Student: How can a binder cover an exposed tryptophan and its greasy neighbours while also satisfying the charged side chains around them? That is the problem at this largely helical site on a DUF2507 domain-containing protein from Planococcaceae.

The target sequence: MSQELTQNVSAFGYELIRDHILSSILGKNEEDILYWAGKELARKFPATTIEEVLQFFADASWGILTLDKQSKDEAFFTLSGAEDLLHITHRCFRLEAGFLAEQHQNMSGLLTECLDDKHERKNSVTFHVKWDLKDPIER

The starting minibinder, 66 residues long: SRRRFGELPPSQRRMYLRGLEIIKDLEERKEEVEKNNPGPEGKIEAAILSRIIEFVKEQLDFNYLN

Tutor: The binder lays two helices against target I33, W36 and A37, a patch bordered by target K28, D32, E40 and R43. All structures and outcomes here are computed, and none has been checked by experiment. Each candidate is made from the incumbent, the best design so far, and compared with it.

Student: Binder F55 rests against target I33, W36 and A37. What does F55->Q do?

Tutor: It is expected to hurt. Glutamine finds no lasting partner, and binder R18 stops packing against target D32. A polar amide is probably poor cover for this hydrophobic patch.

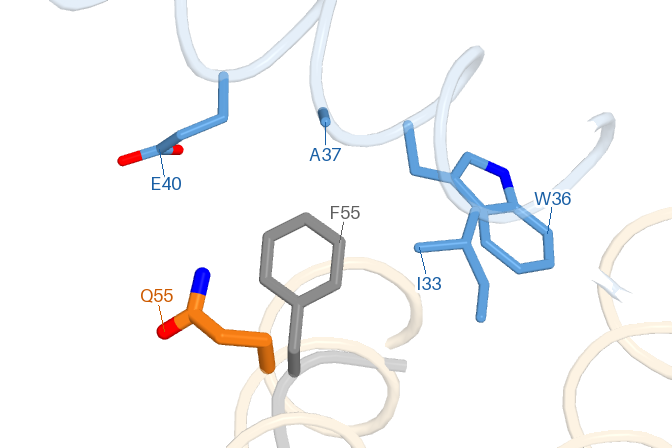
F55->Q beside target I33, W36, A37 and E40, with the old side chain gray, the new one orange and target residues blue. These views use one predicted model apiece and draw its polar contacts as dashes; the description keeps to bonds found in a majority of the models.

Student: Binder N63 hydrogen-bonds to target R43. How about N63->T?

Tutor: The modelled interface deteriorates sharply, and the binder cannot be placed reliably. Threonine's shorter, branched side chain may be unable to reproduce the amide's bond.

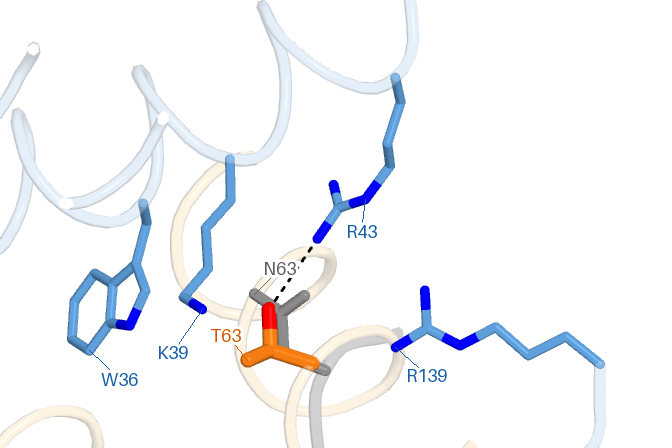
N63->T with target W36, K39, R43 and R139.

Student: Binder R51 has no stable contact with the target. Does R51->A matter?

Tutor: It is predicted to improve binding, and this candidate becomes the incumbent. Alanine makes no stable contact either, so the contacts leave the gain unexplained.

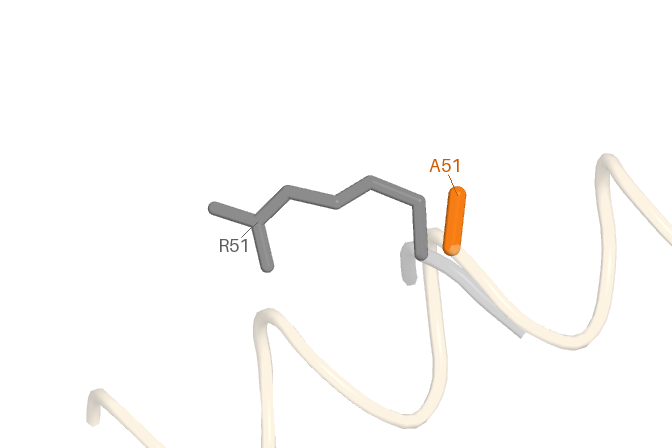
R51->A, with no target residue near enough to draw.

Student: What about P9->K with F62->I? The binder's loop proline sits against target L111, and its phenylalanine against target R43.

Tutor: The pair scores above the incumbent and is carried forward. K9 only grazes target L111 and D132, I62 still lies against target R43, and binder R18 loses a hydrogen bond to target N29. Nothing there clearly explains the gain, and neither mutation can be credited alone.

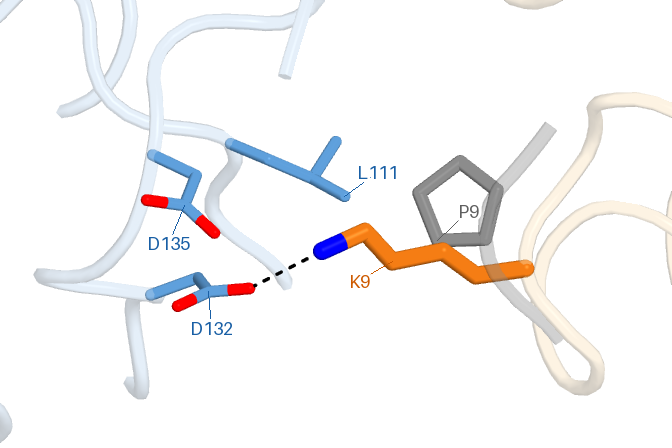
P9->K with target L111, D132 and D135.

Student: Binder I22 nestles among target N29, D32 and W36. What happens with I22->F?

Tutor: Affinity is expected to drop steeply, and no dependable arrangement of the complex emerges. The ring is probably too bulky for the space isoleucine fills.

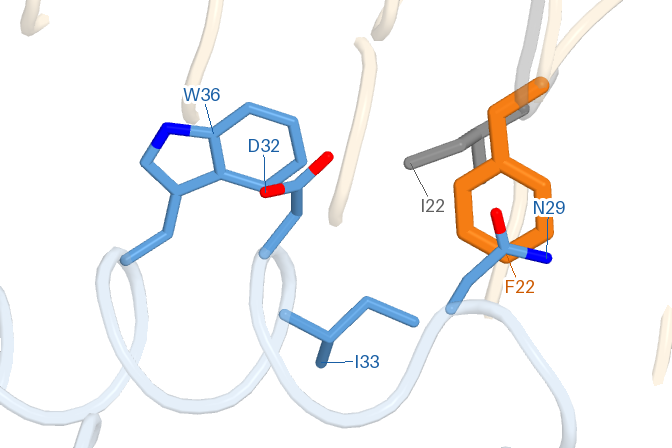
I22->F with target N29, D32, I33 and W36.

Student: Take I52->K with F55->W. Binder I52 skims target I25, L26 and I33, while F55 now covers target I33, W36, A37 and E40.

Tutor: This candidate scores far below the incumbent. W55 keeps those partners and hydrogen-bonds to target E40, while K52 only brushes target I25. Binder R3 gains a salt bridge to target D135 and binder M15 meets target Y35, but binder R18 and V56 lose their packing against target D32 and I33, respectively. A charge beside hydrophobic residues, an oversized ring, or both may outweigh the added contacts.

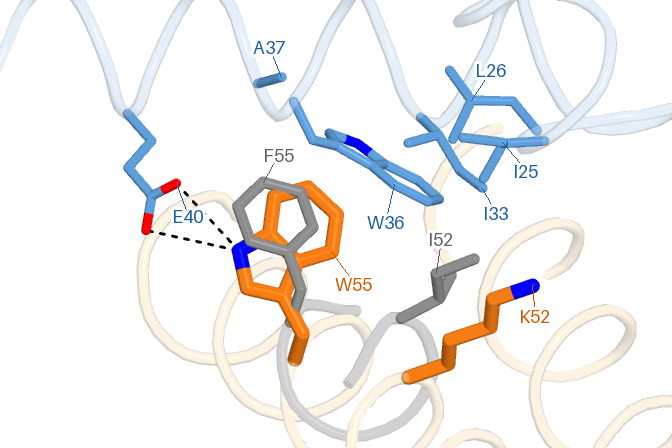
F55->W and I52->K with target I25, L26, I33, W36, A37 and E40.

Student: And G19->N with N63->D? Binder G19 lies just within reach of target W36, and N63 bonds to target R43.

Tutor: Together they are predicted to impair binding severely, leaving the binder's placement uncertain. Aspartate might seem a natural partner for arginine, but target E40 is also nearby and could repel it. Alternatively, a side chain at binder position 19 may crowd the tryptophan.

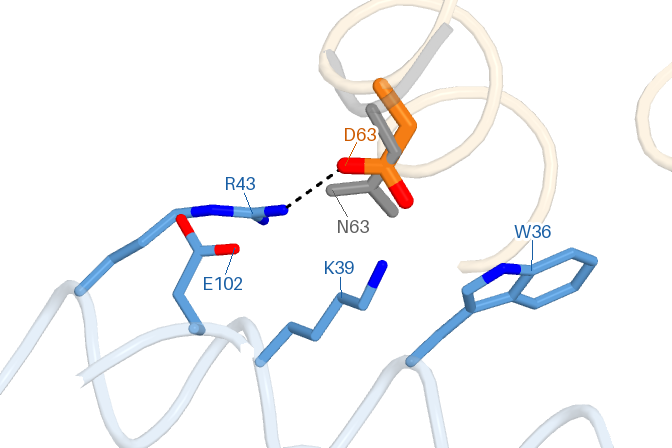
N63->D with target W36, K39, R43 and E102.

Student: Binder Q59 leans on target W36 and hydrogen-bonds to target E40 and R43. How does Q59->H fare?

Tutor: The modelled interface deteriorates greatly. Histidine makes neither bond and has only glancing contact with target W36 and R43. Glutamine's amide can donate to the acid while accepting from the arginine, a geometry the ring apparently cannot match.

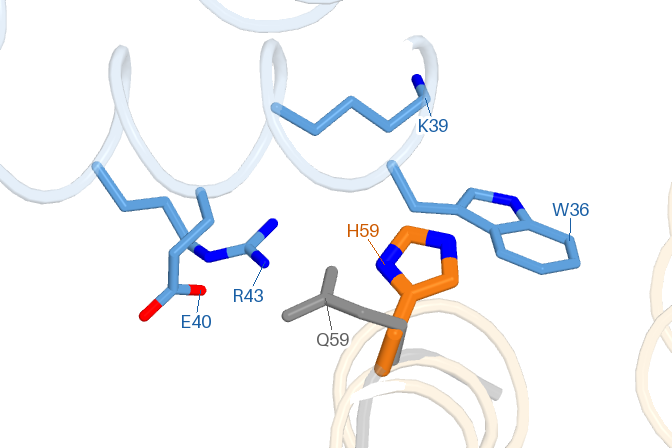
Q59->H with target W36, K39, E40 and R43.

Student: Binder I48 lightly touches target I25. What follows from I48->T?

Tutor: That is expected to reduce affinity. Threonine keeps the faint contact, while binder R18 trades packing against target D32 for a hydrogen bond to target N29. The cause is unclear, though threonine may support the binder's helix less well.

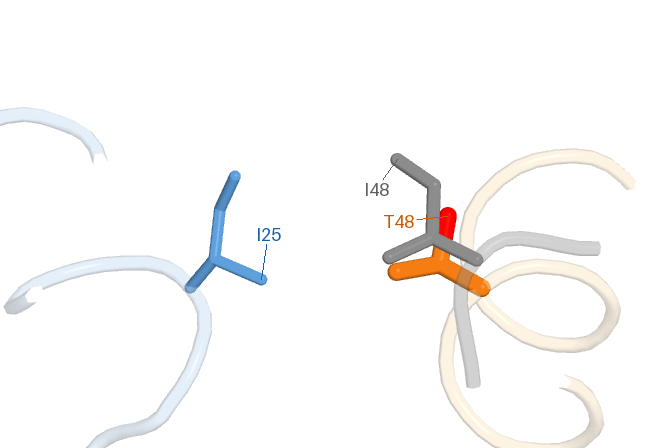
I48->T with target I25.

Student: Consider K9->M with D25->Q. Binder K9 grazes target L111 and D132, and binder D25 forms a salt bridge with target K28.

Tutor: The candidate scores below the incumbent. M9 settles against both of those loop residues, but Q25 merely skims target K28 and N29. Losing the charge pair plausibly costs more than the new packing returns.

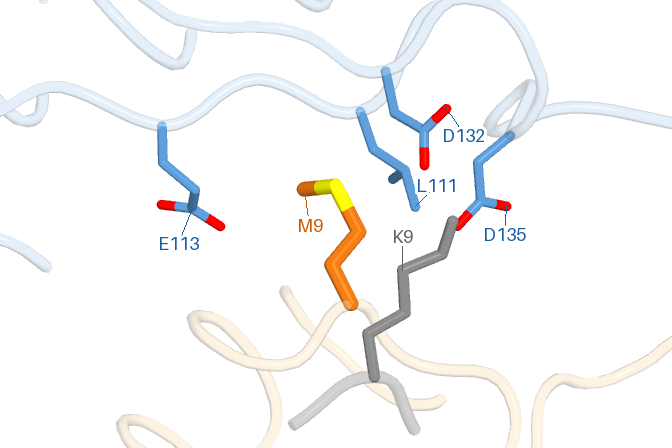
K9->M with target L111, E113, D132 and D135.

Student: What of R18->F with L60->M? Binder R18 lies along target D32 and forms a salt bridge with it, and binder L60 presses on target W36.

Tutor: These are expected to hurt badly. M60 still reaches the tryptophan, but F18 has no lasting contact. The missing salt bridge is a likely cause, although methionine may contribute.

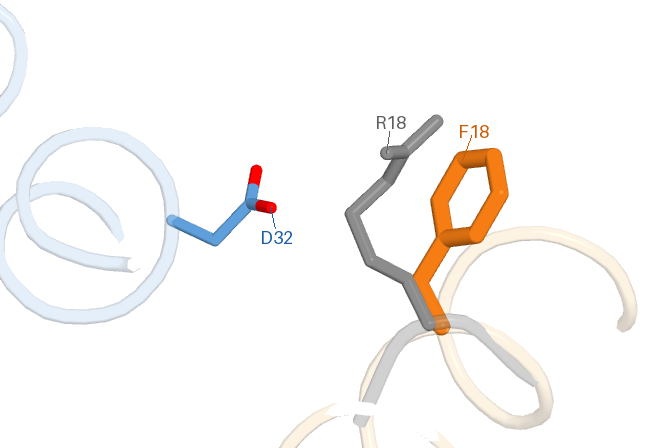
R18->F with target D32.

Student: Suppose D25->E comes with F55->L. Binder D25 pairs with target K28, and F55 spans target I33, W36, A37 and E40.

Tutor: Predicted binding is much impaired. E25 keeps the salt bridge and adds packing against the lysine, but L55 retains only a slight touch on target I33, and binder Q59 loses its bond to target E40. That suggests leucine is too small for the patch, though its effect is not isolated.

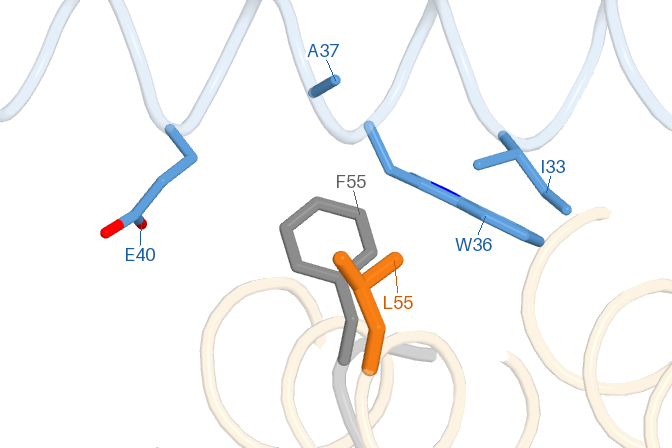
F55->L with target I33, W36, A37 and E40.

Student: Binder L60 contacts target W36. What does L60->F do on its own?

Tutor: It scores far below the incumbent, with no trustworthy placement of the binder. Aromatic rings can stack on tryptophan, but this spot probably lacks the room or the angle.

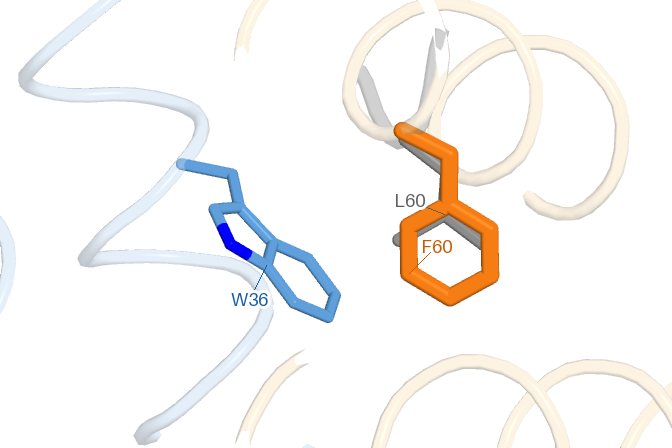
L60->F with target W36.

Student: And L60->E, at that same contact with target W36?

Tutor: This is expected to reduce affinity greatly. Glutamate holds no contact, and the binder shifts so that its D61 touches and hydrogen-bonds to target W36. Binder R18 gains a bond to target N29, but Q59 loses target E40, and I62 and N63 lose target R43. A charge seems ill suited to leucine's nonpolar seat.

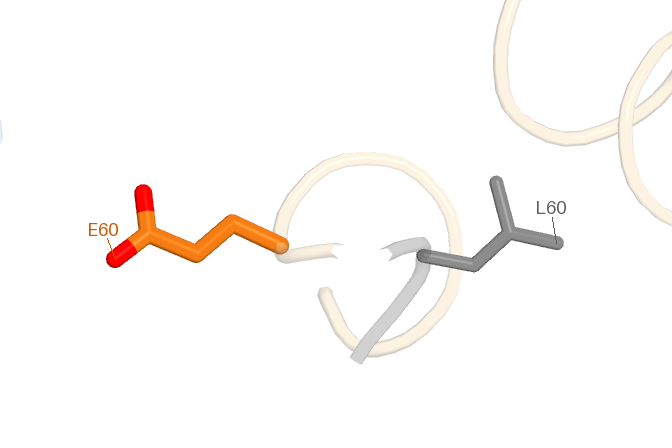
L60->E, with the old binder laid onto the new pose and no target residue near enough to draw.

Student: How about R13->Q with I52->L? Binder R13 has no regular partner on the target, and I52 skims target I25, L26 and I33.

Tutor: The modelled interface improves, and both mutations join the incumbent. L52 now sits firmly against target L26, Q13 remains without a partner, and binder R18 loses its packing against target D32. Leucine's different branching may fit better here, but the pair shares the credit.

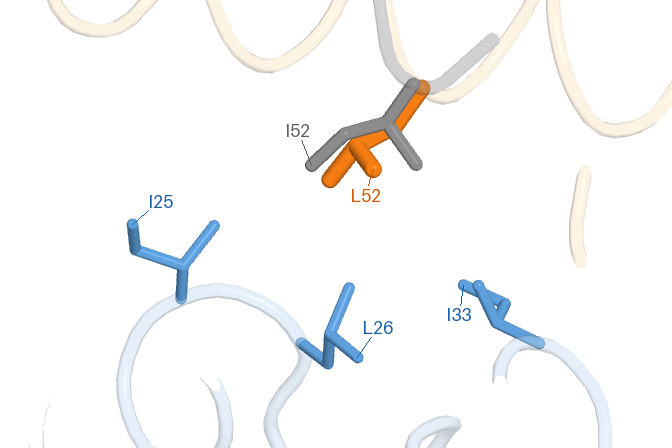
I52->L with target I25, L26 and I33.

Student: What if I22->F is combined with I48->K? Binder I22 meets target N29, D32 and W36, and I48 brushes target I25.

Tutor: The combination is predicted to impair binding heavily, and the complex has no reliable geometry. Since I22->F does this alone on an earlier incumbent, crowding may suffice, and the lysine's part is unknown.

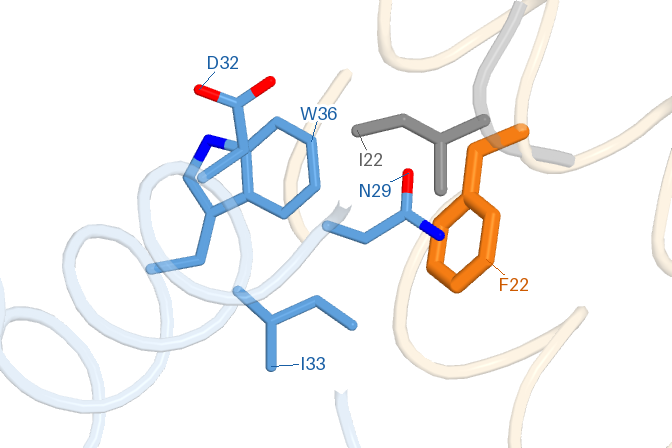
I22->F with target N29, D32, I33 and W36.

Student: Take D25->A with Q59->M. Binder D25 bridges to target K28, while Q59 engages target W36, E40 and R43.

Tutor: A large loss of affinity is expected. A25 loses contact, M59 lies against target W36 and E40 without hydrogen bonds, and binder F55 comes away from target W36. Packing apparently cannot replace the polar links removed at these two positions.

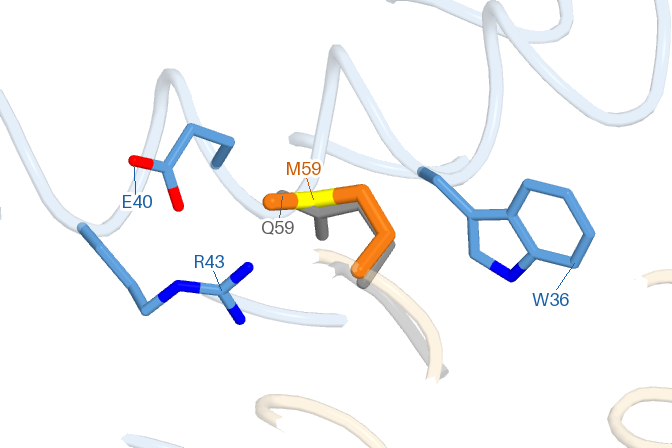
Q59->M with target W36, E40 and R43.

Student: Binder Q12 rests on target L111. What is the effect of Q12->A?

Tutor: It is expected to hurt. Alanine loses that contact, presumably because it is too short. New salt bridges from binder R3 to target D135 and from binder K9 to target D132 do not make up the difference.

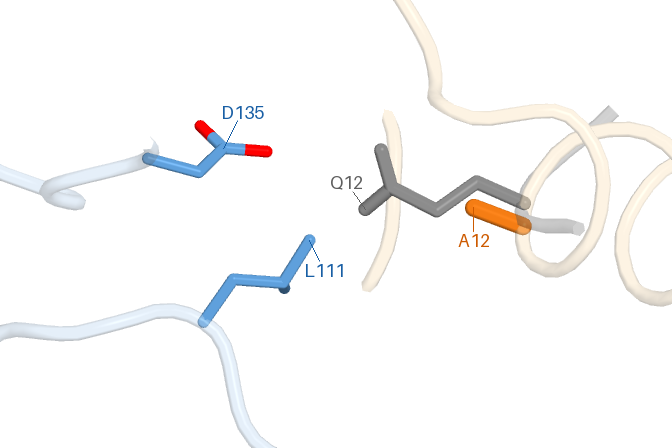
Q12->A with target L111 and D135.

Student: And Q59->V with Y64->F? Binder Q59 touches target W36 and bonds to target E40 and R43, while Y64 hydrogen-bonds to target W36.

Tutor: This candidate scores far below the incumbent, and where the binder sits becomes uncertain. Both mutations remove hydrogen-bonding groups, so either or both could be responsible.

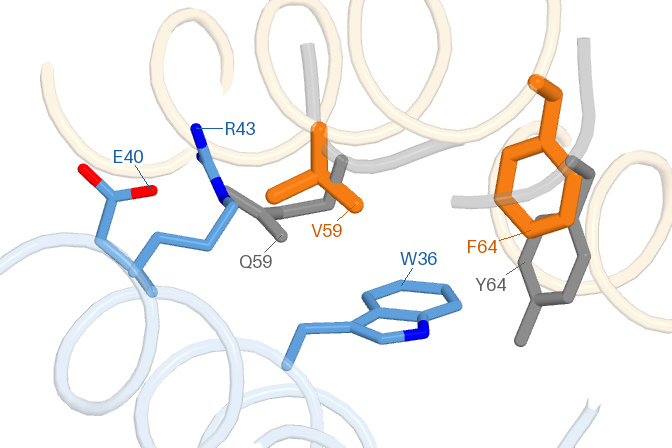
Q59->V and Y64->F with target W36, E40 and R43.

Student: Which design comes out best overall?

Tutor: The one carrying P9->K, R13->Q, R51->A, I52->L and F62->I. It scores far above the start, and its interface is predicted with confidence. In that model, binder K9 rests against target D135.

Its sequence: SRRRFGELKPSQQRMYLRGLEIIKDLEERKEEVEKNNPGPEGKIEAAILSALIEFVKEQLDINYLN

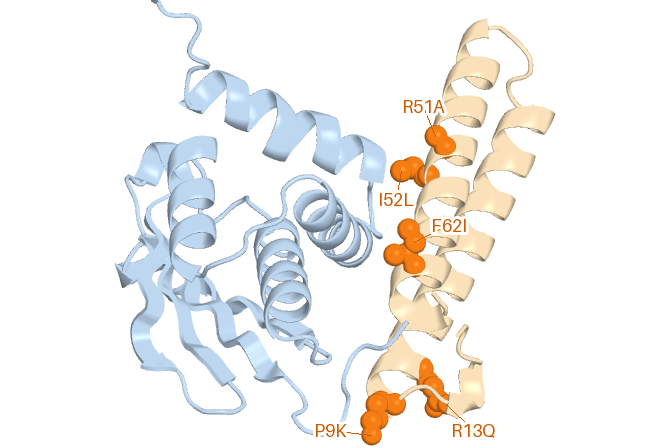
The whole final complex, with the target pale blue, the binder pale orange and side chains that differ from the start as orange spheres.

Student: So what does this target want from a binder?

Tutor: The predictions favor closely fitted hydrophobic cover around target I33 and W36, supplied by binder M15, I22, F55, V56 and L60. Among the residues tried, they prefer phenylalanine at 55, isoleucine at 22 and leucine at 60. At the edges, they favor binder Q12 against target L111 and, less certainly, L52 against target L26 and isoleucine at 48.

They also favor matched polar partners around that core: the amide of binder Q59 for target E40 and R43, and that of N63 for target R43. Binder R18 opposite target D32, D25 opposite target K28, and Y64 bonded to target W36 look worth keeping too, though that evidence comes from paired mutations.

They disfavor aromatic bulk at binder positions 22 and 60, polar or charged replacements in the hydrophobic core, and giving up either amide. Extra salt bridges at the periphery do not rescue the candidates that gain them.